The starting design was a 117-residue nanobody (VHH) that sat across a strand and a helix of its target, a bacterial DUF5619 domain-containing protein.

Target sequence: MQTLHLDAAELGLDFDTSLKLANHIAEHLLGSAMLLSFYDRDRNLESPAGVSECHQGCATPGWVDYAANRGGTLMVNFGQGRFVFCYMPLD

Starting design: EVQLVESGGGLVQPGRSLTLSCAASGFTFRDAFAGWYRQAPGKQRELVAAIIGLVTIYADSVKGRFTISRDNAKNSIYLQMNSLRPEDTALYYCAASRLSSPHEKYWGQGTQVTVSS

Computed backbone of the complex, before any changes:
Amino acid sequence: MQTLHLDAAELGLDFDTSLKLANHIAEHLLGSAMLLSFYDRDRNLESPAGVSECHQGCATPGWVDYAANRGGTLMVNFGQGRFVFCYMPLD
Amino acid sequence: EVQLVESGGGLVQPGRSLTLSCAASGFTFRDAFAGWYRQAPGKQRELVAAIIGLVTIYADSVKGRFTISRDNAKNSIYLQMNSLRPEDTALYYCAASRLSSPHEKYWGQGTQVTVSS
């Protein structure tokens, strides 16, 4: 899964604005894309919630593994993990 | 007619630096999603870095080593590549789309970067 890092800290983006920008980036890169999972550090909120797909000694969050196991190809990372969005191409 | 023209490629030793440039005609980078892609032999083309407004975007493999910038007066974007590795060897493409038409991409011809001892 390719990870992109966005340097936008000085812009003060909130979650909703960051999601809109991430969707635009995903559309540009993948064409039609589906959001598979996300993480919001400010709210300590992950989607899907409570996913445990990690193996013994794993360092990968469940919401990341969830996307990777379902065809996720793109991860968009704002603010060094503040907001993270995982996408798959639809075609 | 839109033209994107890359320059600055070449052969360099590992650990050295190179600067790529892309000048546009018939197209304005100020109002664009613009960036650099690369393709190594036998591999798929991948995004390296991009700029949209004040936001810069980097692939994980180049974060901290590469810097994208835009000069609106010269209608150009640049890729500063530091600490080059053999894995960075590829054909580098300038690409852009207008914010109003994100699916309509324009591509340059590519400039070769080779990192070898």
């Amino acid at each position: 899964m390719q990870t992109l890092h966005l340097d936008a800290a000085e812009l003060g983006l909130d979650f909703d604005t960051s999601l809109k920008l991430a969707n635009h980036i995903a559309e540009h890169l993948l064409g039609s894309a589906m959001l598979l999972s996300f993480y919001d550090r400010d709210r300590n909120l992950e989607s899907p919630a409570g996913v445990s797909e990690c193996h013994q000694g794993c360092a990968t969050p469940g919401w990341v593994d969830y996307a990777a196991n379902r065809g996720g190809t793109l991860m968009v990372n704002f603010g060094q993990g503040r907001f993270v969005f995982c996408y798959m191409p639809l075609d | 007619e839109v033209q994107l023209v890359e320059s600055g490629g070449g052969l360099v030793q590992p650990g050295r630096s190179l600067t790529l440039s892309c000048a546009a005609s018939g197209f304005t980078f100020r109002d664009a999603f613009a960036g650099w892609y690369r393709q190594a032999p036998g591999k798929q083309r991948e995004l390296v870095a991009a700029i949209i407004g004040l936001v810069t975007i980097y692939a994980d493999s180049v974060k901290g080593r590469f810097t994208i910038s835009r000069d609106n007066a010269k209608n150009s974007i640049y890729l500063q590549m530091n600490s080059l590795r053999p894995e960075d060897t590829a054909l580098y493409y300038c690409a852009a789309s207008r914010l109003s038409s994100p699916h309509e991409k324009y591509w340059g011809q590519g400039t070769q970067v080779t990192v070898s001892s």

Residues are numbered sequentially along each chain, not by an antibody scheme. All structures, and all judgments of how a mutation affected binding, were computed rather than measured.

The binder's CDR2 and adjoining framework ran alongside the target's N-terminal strand, with binder Thr56, Tyr58 and Asp60 pairing backbone to backbone with target Asp7, His5 and Thr3. Beside them, binder Phe33, Leu47, Ile52, Leu54, Val55 and Ile57 covered a leucine-rich hydrophobic surface. CDR3 met the end of the target helix around Glu27 and His28.

The first trial made His103Arg in CDR3, where the histidine had hydrogen-bonded to target Glu27 and rested against Gly31. The variant was predicted to bind better and became the parent sequence. Arginine formed a salt bridge with Glu27 and touched target Gly31 and Ser32, while binder Leu99 and Pro102 gained contacts with target His24 and His28, respectively. A longer, reliably positive side chain probably suited the glutamate better.

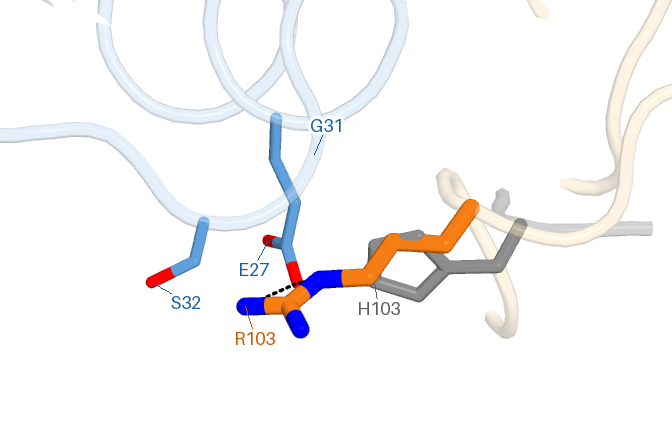
His103Arg, with the old side chain in gray, the new one in orange and target Glu27, Gly31 and Ser32 in blue. Here and below, any dashes link polar atoms that lie close in one sampled model; the text follows the consensus of the predictions, so the two can differ.

The next trial combined Phe33Thr with Arg103Ser. The CDR1 phenylalanine had lain against target Ile25 and His28, and the arginine had paired with target Glu27. Together the mutations were predicted to weaken binding greatly. No reliable bound arrangement emerged. Losing both an aromatic ring and a charge may have left little to hold the helix, though their effects could not be separated.

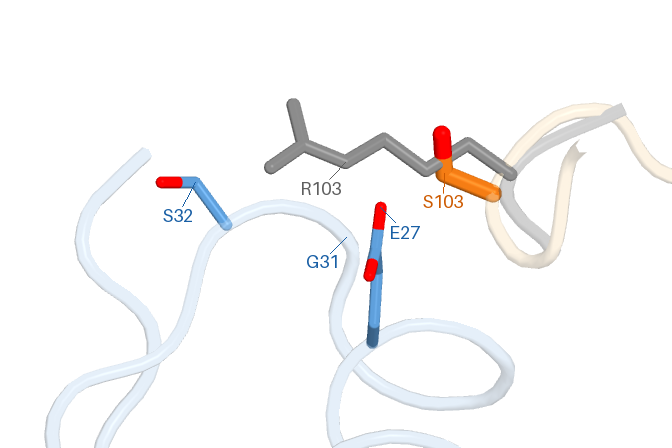
Arg103Ser beside target Glu27, Gly31 and Ser32.

Pro102Thr replaced a CDR3 proline that touched target His24, Glu27 and His28 and hydrogen-bonded to His28 through its backbone. This was expected to hurt binding. Threonine kept only the packing against His28, binder Arg103 lost its salt bridge, and binder Leu99 left His24. The rigid proline had probably held the loop in a shape that positioned its neighbours.

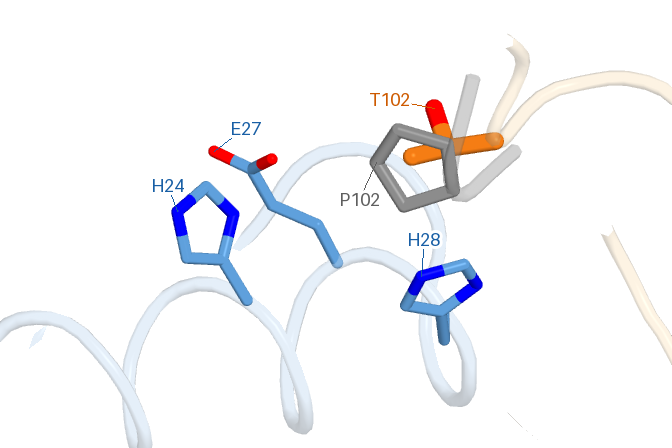
Pro102Thr with target His24, Glu27 and His28.

Arg103Lys kept the positive charge where the binder met target Glu27, Gly31 and Ser32. The result was expected to be a weaker binder. Lysine touched Glu27 and hydrogen-bonded to Ser32 but made no salt bridge, and binder Leu99 and Pro102 lost helix contacts. Charge alone seemed insufficient, with arginine's broad guanidinium group better placed to reach the carboxylate.

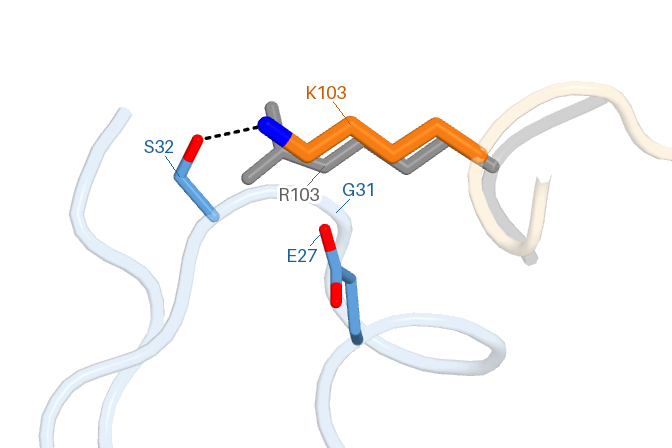
Arg103Lys near target Glu27, Gly31 and Ser32.

In CDR2, Thr56Arg changed a residue whose backbone paired with target Asp7. Predicted binding stayed about the same, and the parent sequence was retained. Arginine preserved the backbone bond and added a salt bridge to Asp7. That ion pair may have gained little over the cost of shedding water and immobilizing a long side chain.

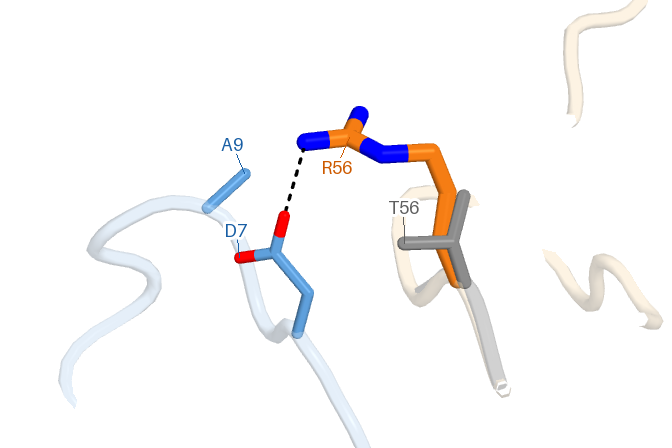
Thr56Arg alongside target Asp7 and Ala9.

Leu54Arg and Ile57Val were tried together, at binder positions that had touched target Leu11 and the cluster of Leu4, Leu6 and Ile25, respectively. The pair was predicted to leave binding essentially unchanged and was not kept. Arg54 still lay against Leu11, plausibly through its aliphatic stem, while the shorter Val57 held both strand leucines but lost Ile25. Either both changes were mild or they offset each other.

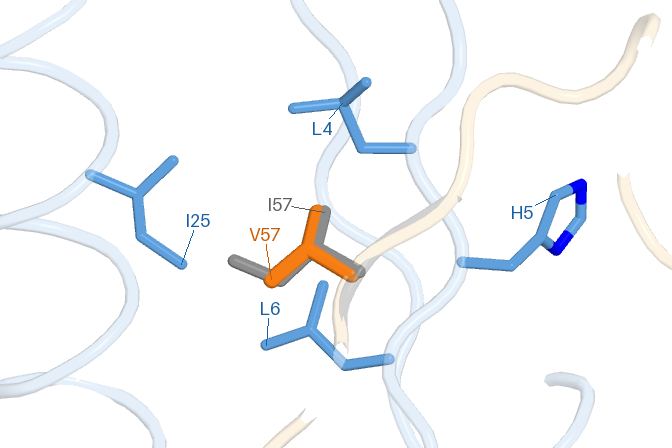
Ile57Val among target Leu4, His5, Leu6 and Ile25.

Ile52Asn put an amide in place of the CDR2 side chain that rested on Leu21 of the target helix. The variant was predicted to bind far worse. It could not be placed on the target with confidence, so its contacts were unknown. A likely cause was the cost of burying a polar group against a hydrophobic surface.

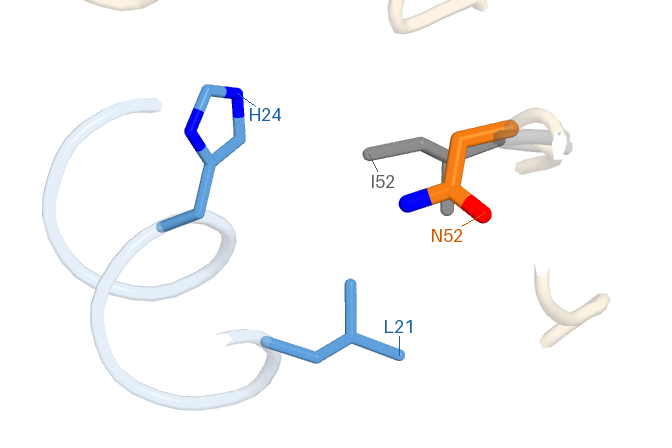
Ile52Asn laid onto the parent sequence's pose, with target Leu21 and His24.

Thr56Lys returned to the binder residue paired with target Asp7. It was expected neither to help nor to hurt appreciably, and threonine stayed. Lysine maintained the backbone hydrogen bond without forming a salt bridge. The similar results for threonine, arginine and lysine suggested that this position worked mainly through its backbone.

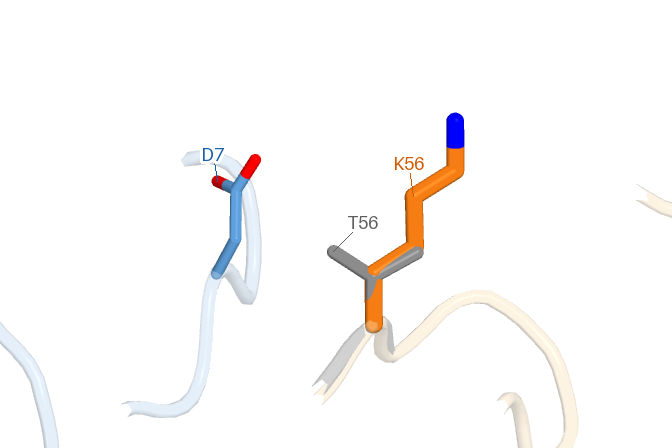
Thr56Lys opposite target Asp7.

Pro102His placed an imidazole where the binder's proline had met target His24, Glu27 and His28. The mutation was predicted to impair binding. Histidine touched Glu27 and His28 but lacked the His24 contact and the backbone hydrogen bond, and binder Tyr37, Leu99 and Arg103 also lost helix contacts. As with threonine, the spread of losses pointed to a role for proline in shaping the loop.

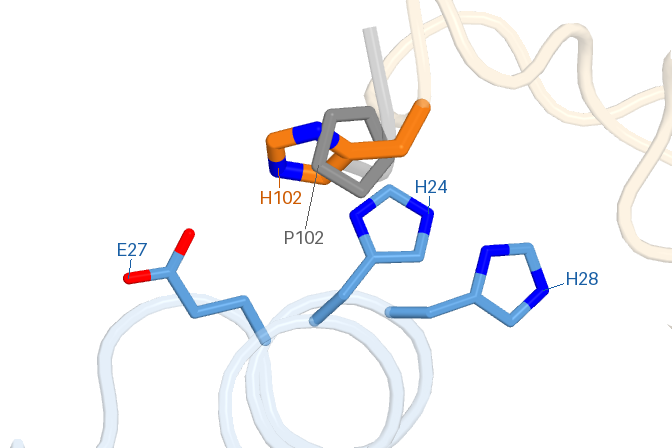
Pro102His beside target His24, Glu27 and His28.

Another trial joined Ile57Leu, at the contact with target Leu4, Leu6 and Ile25, to Arg103Lys, at the salt bridge with target Glu27. This design was predicted to bind worse. Leucine kept the same hydrophobic partners, whereas lysine again lacked the salt bridge and binder Pro102 came away from target His28. Given its earlier result alone, Arg103Lys could have explained the decline, leaving the effect of Ile57Leu uncertain.

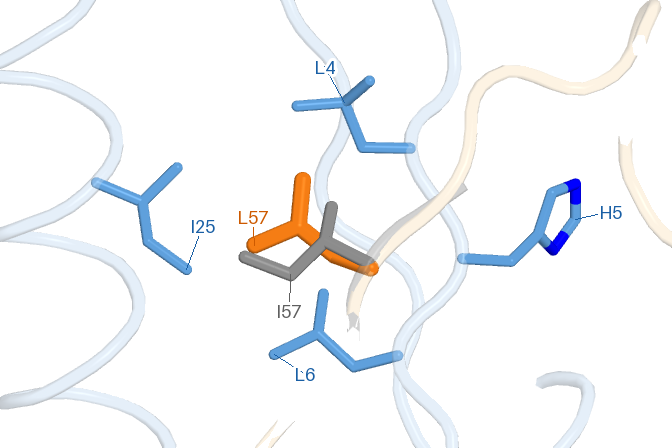
Ile57Leu with target Leu4, His5, Leu6 and Ile25.

Leu54Ile moved the branch point of the binder side chain lying against target Leu11. It was predicted to weaken binding. Isoleucine still touched Leu11 and no other contact changed, so the contacts did not explain the result.

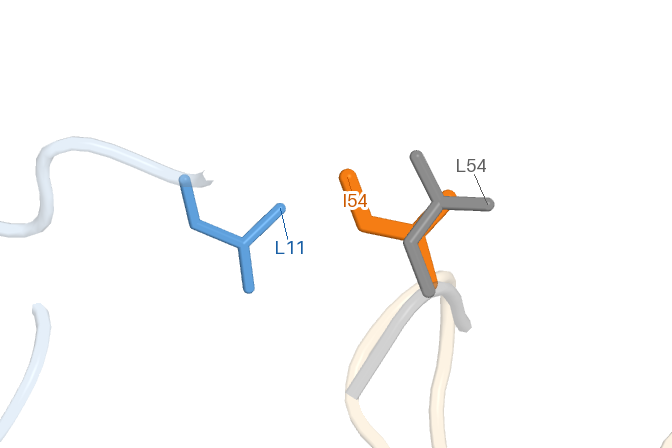
Leu54Ile next to target Leu11.

Val55Leu lengthened a CDR2 residue nestled among target Leu6, Ala8 and Leu21. A weaker binder was the expected result. Leucine kept Ala8 but traded Leu6 and Leu21 for target Leu11, and binder Ile52 and Leu99 lost their helix contacts. The space between strand and helix seemed to fit valine and to push a larger residue aside.

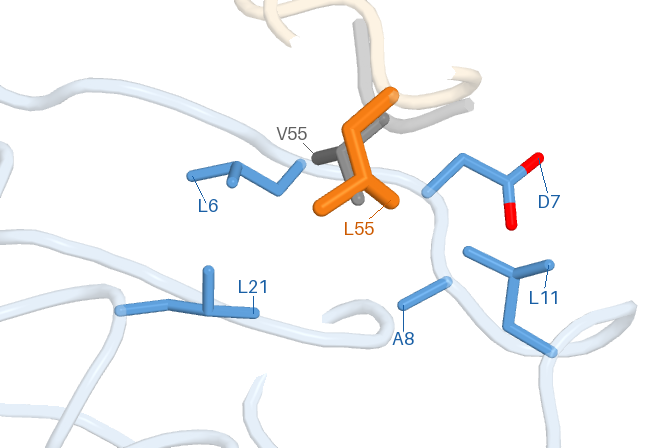
Val55Leu among target Leu6, Asp7, Ala8, Leu11 and Leu21.

Ile52Leu exchanged one isomer for another at the contact with target Leu21. This mutation was expected to hurt binding. Leucine still reached Leu21, and the only contact lost was between binder Leu99 and target His24. Hydrophobicity alone was apparently not enough, and leucine's branching may have fitted less well.

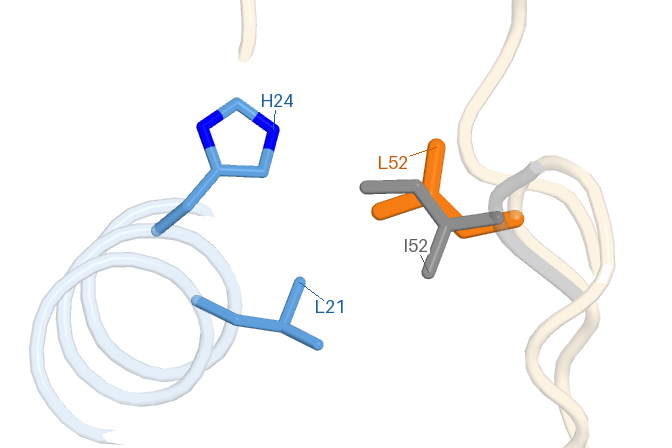
Ile52Leu facing target Leu21 and His24.

Ile52Met then offered target Leu21 an unbranched partner in place of isoleucine. The variant was predicted to bind about as well as the parent sequence and was not carried forward. Methionine reached target Leu21 and Ile25, and binder Phe33 gained target Leu29. Meanwhile binder Tyr37 lost target His28 and Leu29, and binder Val55 lost Leu21. The flexible chain probably adapted to the site, with gains and losses roughly cancelling.

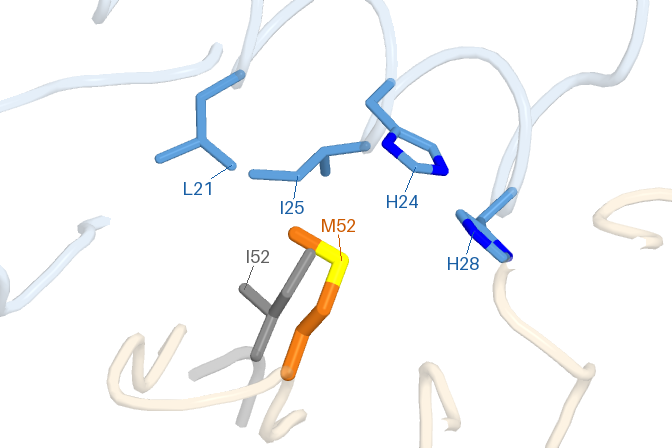
Ile52Met with target Leu21, His24, Ile25 and His28.

Tyr58Met was paired with Lys105Tyr. Binder Tyr58 had shared a backbone bond with target His5, while binder Lys105 had leaned on target His28 and hydrogen-bonded to its backbone. The combination was predicted to impair binding. Both new residues preserved those interactions, but binder Tyr37 and Leu99 lost their hold on the helix. The cost may have been indirect, and it could not be assigned to either mutation.

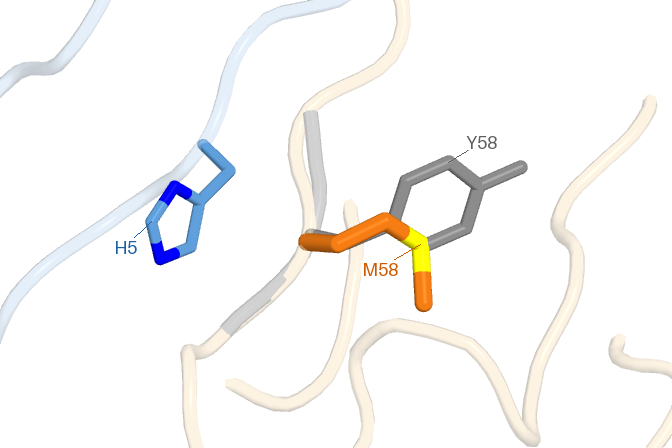
Tyr58Met alongside target His5.

Leu99Asn and Ser101Arg both fell in CDR3, where the leucine had touched target His24 and the serine had no lasting target contact. They were predicted to improve binding, and this design became the parent sequence. Asn99 hydrogen-bonded to target His28, while Arg101 found no steady partner. Binder Phe33 gained target Leu29, although binder Tyr37 lost its helix contacts and binder Ile52 left target Leu21. The new hydrogen bond may have helped, as might an effect of arginine on loop shape or charge, but neither mutation was tested alone.

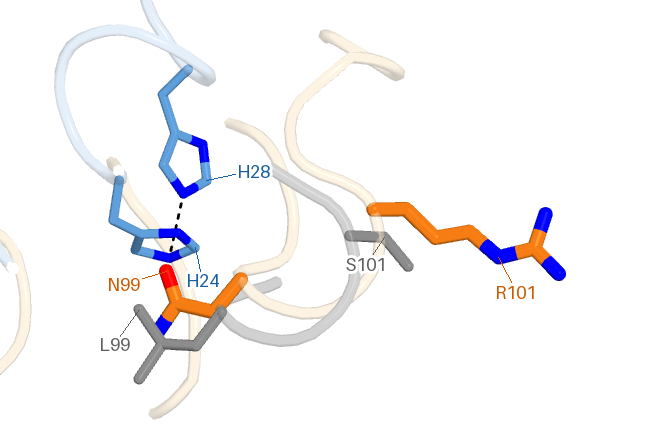
Leu99Asn and Ser101Arg with target His24 and His28.

On that background, Leu54Trp and Ser97Tyr introduced large rings where the binder's leucine had touched target Leu11 and its serine had hydrogen-bonded to target His28. The variant was expected to be a much weaker binder. Modelling gave no dependable complex. Crowding near His28, near Leu11 or at both sites was a plausible cause.

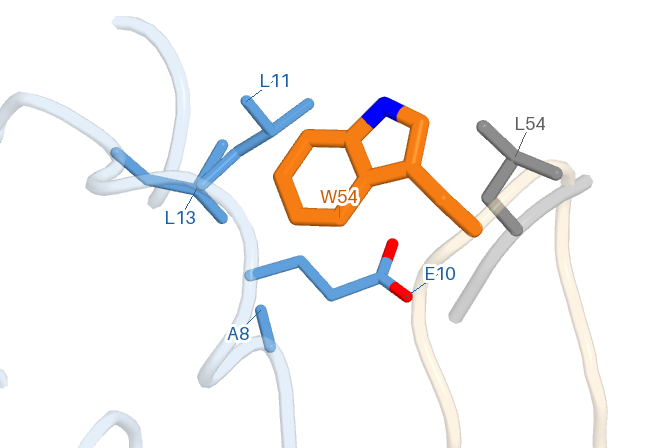
Leu54Trp near target Ala8, Glu10, Leu11 and Leu13.

Phe33Leu and Pro102Ser changed the binder ring that covered target Ile25, His28 and Leu29 and the proline that now lay against target Glu27 and His28. The pair was predicted to weaken binding severely. Its position on the target was too uncertain to assign contacts. Less hydrophobic coverage and a looser CDR3 could each have contributed.

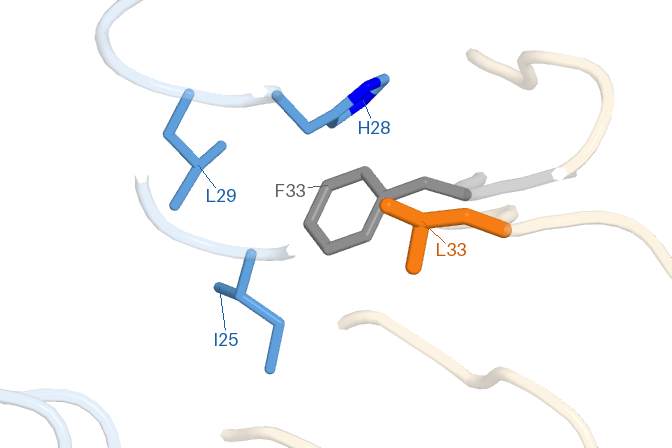
Phe33Leu facing target Ile25, His28 and Leu29.

The best design overall carried His103Arg, Leu99Asn and Ser101Arg. It was predicted to bind far better than the starting design, and its interface was modelled with confidence.

Final sequence: EVQLVESGGGLVQPGRSLTLSCAASGFTFRDAFAGWYRQAPGKQRELVAAIIGLVTIYADSVKGRFTISRDNAKNSIYLQMNSLRPEDTALYYCAASRNSRPREKYWGQGTQVTVSS

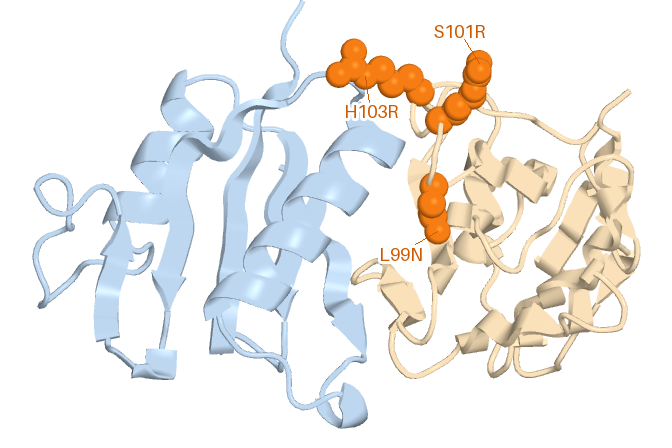
The whole final complex, with the target in pale blue, the binder in pale orange and side chains that differ from the start as orange spheres.

The predictions favored a binder that held the target's strand and helix together. Along the strand, binder positions 56 and 58 supplied backbone bonds to target Asp7 and His5, and a positive charge at 56 added no clear benefit. The hydrophobic surface was well served by binder Phe33, Leu47, Leu54 and Ile57, a compact valine at 55, and isoleucine or methionine at 52. At the helix end, the favored CDR3 had arginine at 103 for target Glu27, proline at 102, and Ser97, Asn99 and Lys105 hydrogen-bonding to target His28, with the benefit of Asn99 seen only alongside Arg101.

The predictions argued against asparagine or leucine at binder position 52, isoleucine at 54, leucine at 55, and replacing Pro102 or Arg103. Shrinking Phe33 and placing large aromatics at 54 and 97 also looked risky, as did Tyr58Met with Lys105Tyr, though that evidence came only from paired mutations. Even conservative swaps often lowered predicted binding, so side-chain shape appeared to matter as well as charge and hydrophobicity.